The starting design is an 86-residue minibinder that lays a loop and its third helix against a bacterial plasmid stabilization system protein. The loop runs beside a strand of the target, and the helix rests across the target's helices.

Target sequence: MERVSYHRLARRELNEAAQYYESESPCLGAAFLDEVEHCTQAIANFPEAAPLITETIRRRLLLRFPYALLYTIKSDRVRVLAVMNLKRRPMYWVGRE

Starting binder: MTRKEILYDEIEPLLKKFGNRPSPEFRREFDEIFFGGSAFVFDDQDEESENIYRLLAKYKFRKLLEKYRDQFTDGELAAFEEFLNR

In silico complex, binder last:
Amino acid sequence: MERVSYHRLARRELNEAAQYYESESPCLGAAFLDEVEHCTQAIANFPEAAPLITETIRRRLLLRFPYALLYTIKSDRVRVLAVMNLKRRPMYWVGRE
Amino acid sequence: MTRKEILYDEIEPLLKKFGNRPSPEFRREFDEIFFGGSAFVFDDQDEESENIYRLLAKYKFRKLLEKYRDQFTDGELAAFEEFLNR
Repeated sequence: MERVSYHRLARRELNEAAQYYESESPCLGAAFLDEVEHCTQAIANFPEAAPLITETIRRRLLLRFPYALLYTIKSDRVRVLAVMNLKRRPMYWVGRE
Repeated sequence: MTRKEILYDEIEPLLKKFGNRPSPEFRREFDEIFFGGSAFVFDDQDEESENIYRLLAKYKFRKLLEKYRDQFTDGELAAFEEFLNR
């Protein structure tokens, strides 16, 4: 089981998405966070399961929300680089570590 | 105190006030929500991080109440919902 940590901008994206969904319907933002937490645990358990989208970045899709977790595997941990809205242009997260 | 720990301190006394104690399984899952590890590990512990933890804990507690609904009266469930909506 790998340690997983969130890049500061990925955390911001996570919080912004949760706030957006909560403003749309009570508990929806919390449900989003719950699914992201489950996906994060799955990444910790099986970091190489999600496909690579670059030489180093993997993408794991959420089931119920149009979002993906973008992450990379480092020597001592896994880093979530982005909580990406699938309706945005890709590559805005390039350069994050 | 974290926002999640503050929420725990508000809810836990309510559990003690209710005449019938919840099952050991409920209590174990309740404690896990507030003191178990989280998959969310952030570089900084700030207001955004605390808000994420608190919202998630509230959601998990609502799901726990639903799972063990038969251990509580309607009045007890309403009291918990009042705290959760604050």

All structures and effects on binding described here come from a prediction model, not from laboratory measurement.

In the binder's loop, Phe40 sits among target Tyr6, Leu14, Leu33, Val36 and Glu37, while Val41 forms a backbone-to-backbone hydrogen bond with target Tyr6. Binder Asp43 pairs with target Arg79, and binder Asp46 and Glu48 with target Arg11. From the helix, Ile52, Leu55 and Leu56 gather around target Leu33. Each step mutates the reference, meaning the best binder so far, and is compared with it.

Step 1 combines E5D, L55F and E76D and comes out far behind in the prediction. The binder no longer has a reliable placement. Of the three original residues, only Leu55 touches the target steadily, at Leu33, so crowding by the larger ring is plausible, though the mutations are not tested separately.

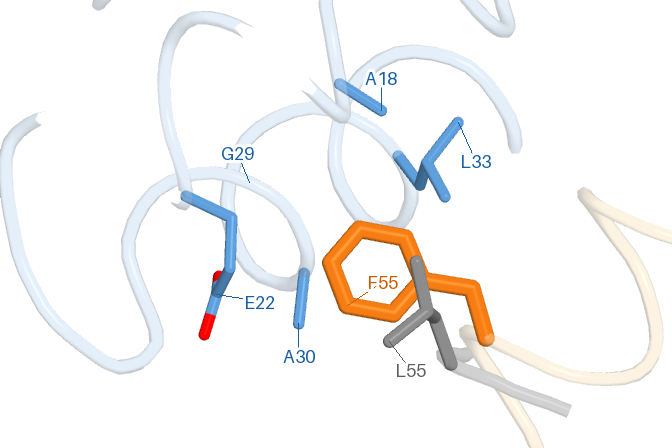
L55F, with the old side chain in gray, the new one in orange, and target Ala18, Glu22, Gly29, Ala30 and Leu33 in blue. Throughout, dashed lines are the polar contacts of just the one model drawn; the text counts only contacts that most of the models share.

In step 2, Y59M leaves the design behind the reference. Tyrosine lies against target Ala30, Ala31 and Asp34, whereas methionine meets Ala18, Glu22, Gly29, Ala30 and Leu33. Meanwhile binder Val41 loses its backbone bond to target Tyr6, which may outweigh the helix's new contacts.

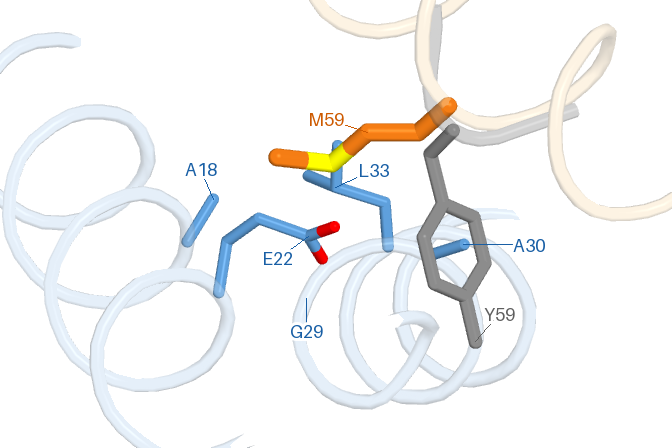
Y59M near target Ala18, Glu22, Gly29, Ala30 and Leu33, with the old binder overlaid on the new pose.

Step 3 pairs F42A with E48K, and the prediction puts it behind. Binder Phe42 covers target Tyr6, Arg11 and Leu14, but alanine only grazes Arg11. Lysine gives up the salt bridge to that arginine and rests on target Gln19. Either the lost nonpolar surface or the reversed charge could be responsible.

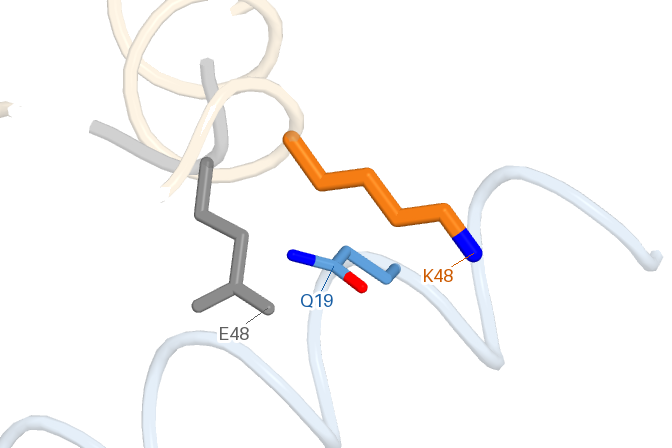
E48K beside target Gln19, with the old binder overlaid on the new pose.

F42E, in step 4, comes out behind. The glutamate trades the ring's packing for a salt bridge with target Arg77, and binder Ser38 and Ala39 lose their hydrogen bonds to target Glu37. The new charge pair seems a poor substitute for a ring that helps seat the loop.

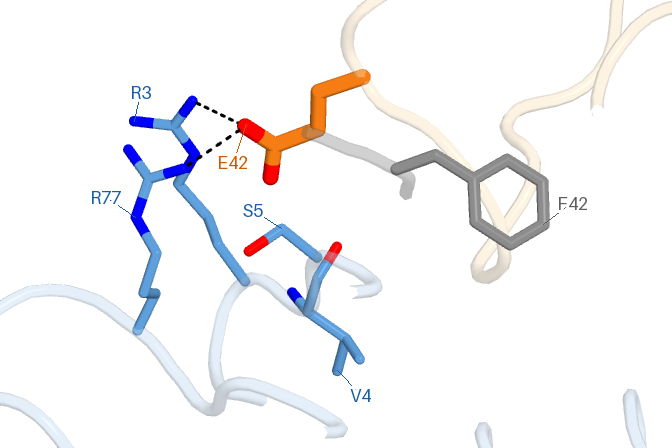
F42E with target Arg3, Val4, Ser5 and Arg77, the old binder superimposed on the new pose.

Step 5 makes D44T and D46K and lands far behind in the prediction. No dependable bound arrangement emerges. In the reference, both aspartates engage target Arg11, Asp44 through its backbone and Asp46 through a salt bridge. Removing two negative charges and adding a positive one probably makes the loop a poor partner for that arginine.

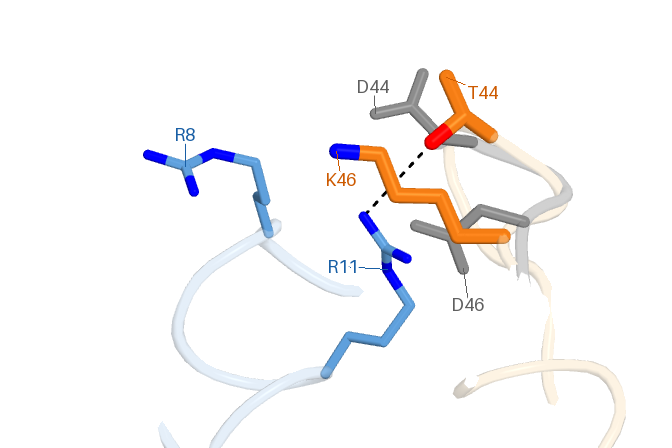
D44T and D46K with target Arg8 and Arg11.

With E48R and I52V, step 6 falls behind. Arginine cannot replace the glutamate's salt bridge to target Arg11 and only brushes the target helix. The shorter valine keeps target Asn15 and Leu33 but no longer reaches Leu14. The backbone bond to target Tyr6 also goes, so several losses may contribute.

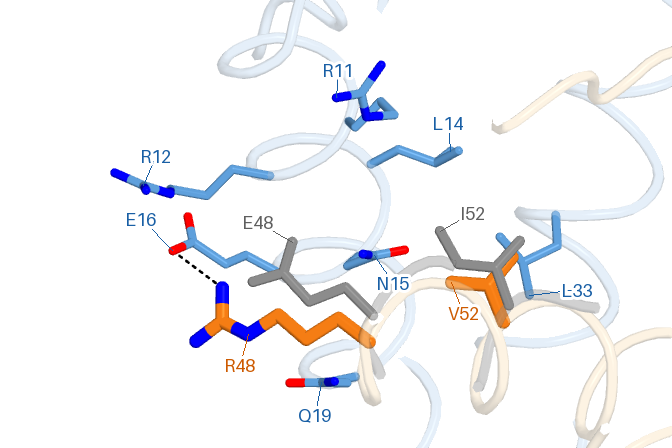
E48R and I52V among target Arg11, Arg12, Leu14, Asn15, Glu16, Gln19 and Leu33.

Step 7, E48D, comes out behind in the prediction. Aspartate moves the salt bridge from target Arg11 to Arg12 and hydrogen-bonds to Asn15, while the loop loses its backbone bond to target Tyr6. Since the charge is unchanged, side-chain reach appears to matter here.

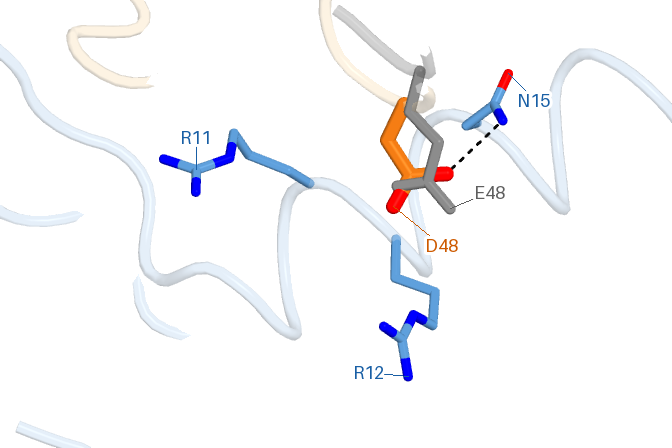
E48D facing target Arg11, Arg12 and Asn15.

S49Y and Y59F put step 8 far behind. Binder Tyr49 keeps serine's hydrogen bond to target Arg11 and adds packing, and Phe59 touches the same residues as the tyrosine it replaces. These local contacts do not explain so large a drop. Farther off, binder Val41 lets go of target Ser5 and Tyr6, and binder Phe42 of target Leu14.

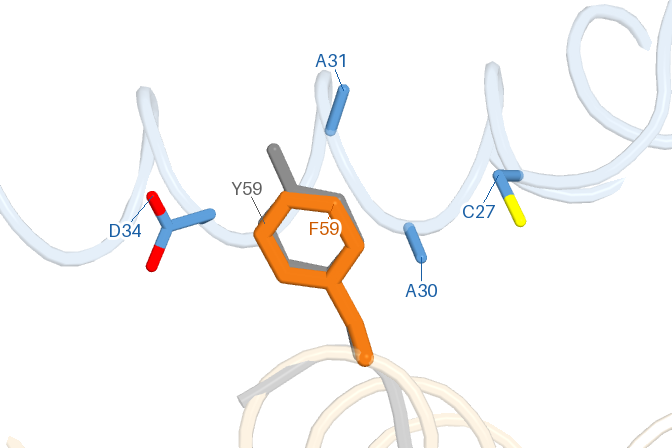
Y59F with target Cys27, Ala30, Ala31 and Asp34.

Step 9 introduces E48Q, L56W and K60N and trails the reference in the prediction. Salt bridges to target Arg11 and Glu37 give way to hydrogen bonds, from binder Gln48 to target Asn15 and from binder Trp56 and Asn60 to target Asp34. Neutral groups may suit this charged surface less well, although the bulky tryptophan could also be at fault.

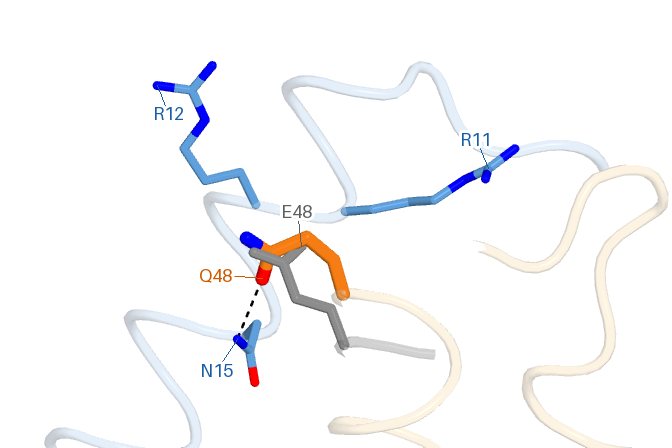
E48Q next to target Arg11, Arg12 and Asn15.

In step 10, F40K, I52V and Y59I come out far behind. The model cannot place the binder with confidence. Lysine is the likeliest cause, since it brings a charge to the largely nonpolar site that holds binder Phe40, and I52V still allows a pose in step 6. Its effect is not isolated, however.

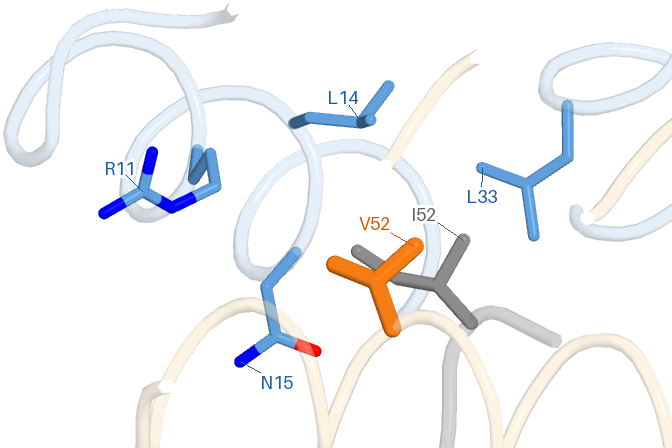
I52V with target Arg11, Leu14, Asn15 and Leu33.

Step 11 makes R62E and K63V, and the design comes out behind. Binder Arg62 rests on target Cys27, which glutamate hardly reaches, and neither residue at position 63 makes a steady contact. The contacts explain little, though losing positive charge near target Asp34 may be unfavorable.

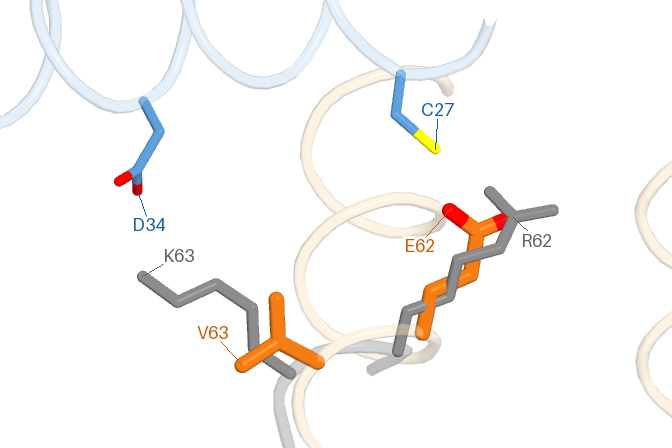
R62E and K63V with target Cys27 and Asp34.

F42Y, D46F and N51M leave step 12 behind in the prediction. Binder Tyr42 keeps none of phenylalanine's steady contacts, and Phe46 merely skims target Arg11 where aspartate forms a salt bridge. Met51 exchanges a hydrogen bond to target Asn15 for packing against Asn15 and Gln19. Backbone bonds to target Tyr6, Arg11 and Glu37 vanish too, suggesting an unseated loop.

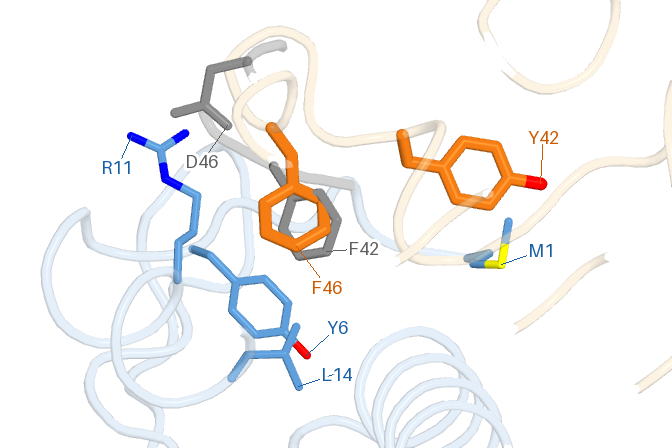
F42Y and D46F with target Met1, Tyr6, Arg11 and Leu14, the old binder superimposed on the new pose.

Step 13, F40I, comes out ahead in the prediction and becomes the reference. Isoleucine retains the ring's contacts with target Tyr6, Leu14, Val36 and Glu37, dropping Leu33. Binder Asp43 gains a salt bridge to target Arg77, although binder Ala39 releases target Glu37. A smaller, branched hydrophobic residue may let the loop settle more comfortably.

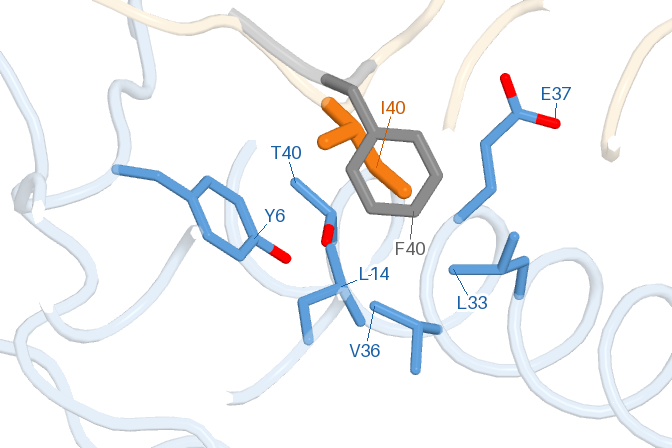
F40I among target Tyr6, Leu14, Leu33, Val36, Glu37 and Thr40.

Adding V41Q and Y59G in step 14 moves the design ahead, and both are kept. Glutamine preserves the backbone bond to target Tyr6, while glycine has only a faint contact with target Ala30. Binder Leu55 now reaches target Glu22 and Gly29, and binder Lys63 pairs with target Asp34. In exchange, binder Glu48 and Asn51 lose their bonds to target Arg11 and Asn15, respectively. Removing the ring may let the helix sit closer, but the glutamine could equally contribute.

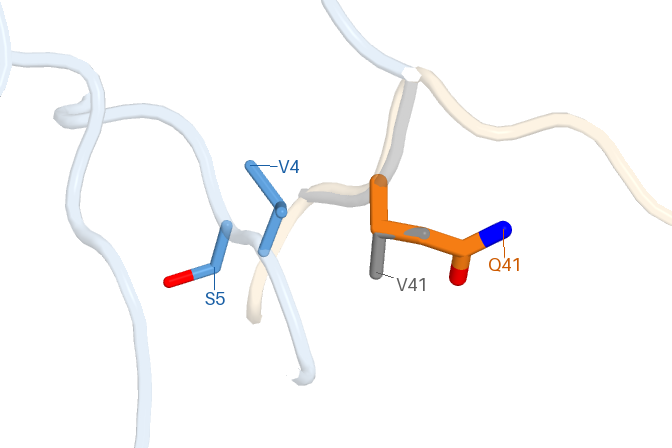
V41Q beside target Val4 and Ser5.

Step 15 makes D44E, which the prediction places behind. Both acids form a salt bridge with target Arg11, but the longer one loses the backbone hydrogen bond to it. Binder Glu48 and Ser49 gain bonds to that arginine, yet Ile40 and Gln41 detach from target Tyr6, and Asp43 from target Arg77. The extra length seems to shift the loop off the target's strands.

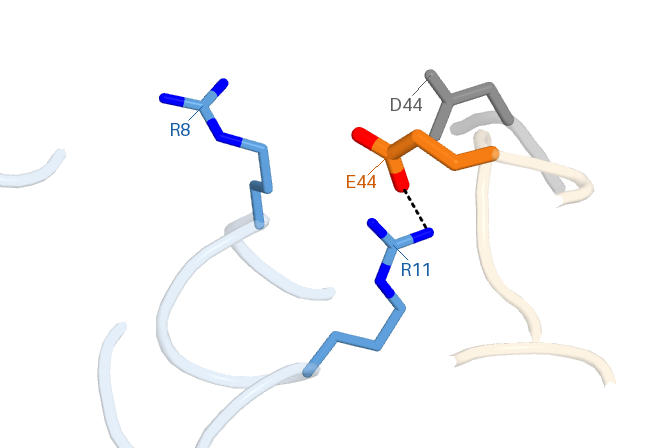
D44E with target Arg8 and Arg11.

R3K, P13A and D46T bring step 16 out ahead, and all three carry forward. Threonine still lies against target Arg11, without aspartate's salt bridge. Binder Glu48 regains its own bridge to that arginine, while Asp44 loses its backbone bond there. Binder positions 3 and 13 make no steady target contact before or after, although replacing proline may steady the first helix. No single mutation can be credited.

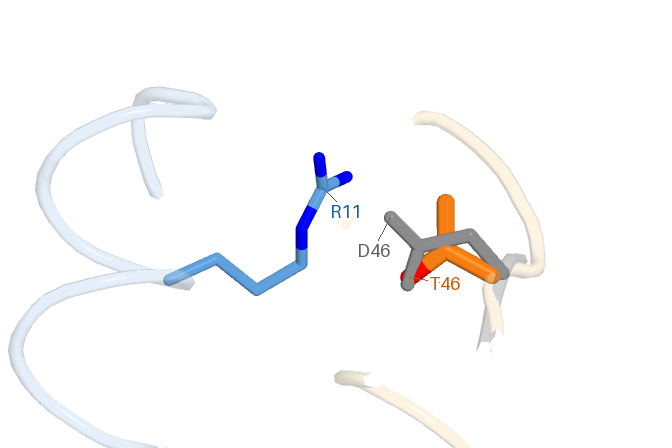
D46T against target Arg11.

The best design is the one from step 16, carrying R3K, P13A, F40I, V41Q, D46T and Y59G. It comes out far ahead of the start in the prediction, with a confidently modelled interface.

Final binder: MTKKEILYDEIEALLKKFGNRPSPEFRREFDEIFFGGSAIQFDDQTEESENIYRLLAKGKFRKLLEKYRDQFTDGELAAFEEFLNR

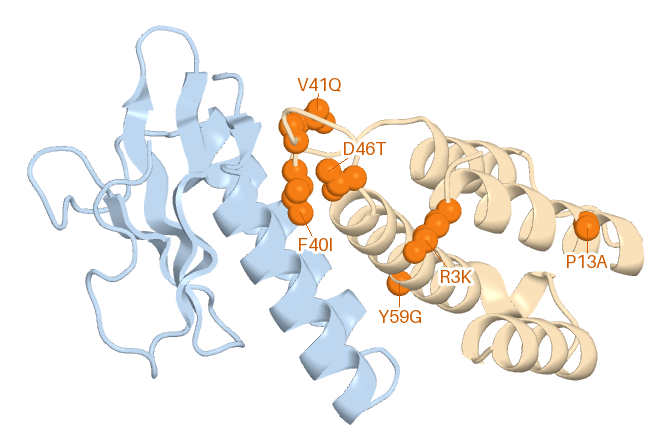
The final complex, with the target in pale blue, the binder in pale orange and side chains that differ from the start as orange spheres.

Against this target, the predictions favor a binder loop anchored by hydrophobic side chains, with isoleucine preferred at position 40 and phenylalanine at 42. Between them, the backbone of residue 41 should pair with target Tyr6: valine and glutamine both allow this, and the steps seen to lose that bond all fall behind. The target's arginines call for well-placed acids, with binder Asp43 facing Arg77 and Arg79, Asp44 facing Arg11, and Glu48 facing Arg11 and Arg12. Binder position 46 can then be a small, neutral threonine.

Along the binder helix, the predictions favor aliphatic Ile52, Leu55 and Leu56 around target Leu33, with Lys60 and Lys63 opposite target Glu37 and Asp34, and Arg62 against target Cys27. Glycine suits binder position 59, at least alongside Gln41. The changes to avoid are charges at the hydrophobic anchors, positive residues facing the target's arginines, and altered acid length at binder positions 44 and 48. New aromatic bulk in the helix also fares poorly, though it is tested only alongside other mutations.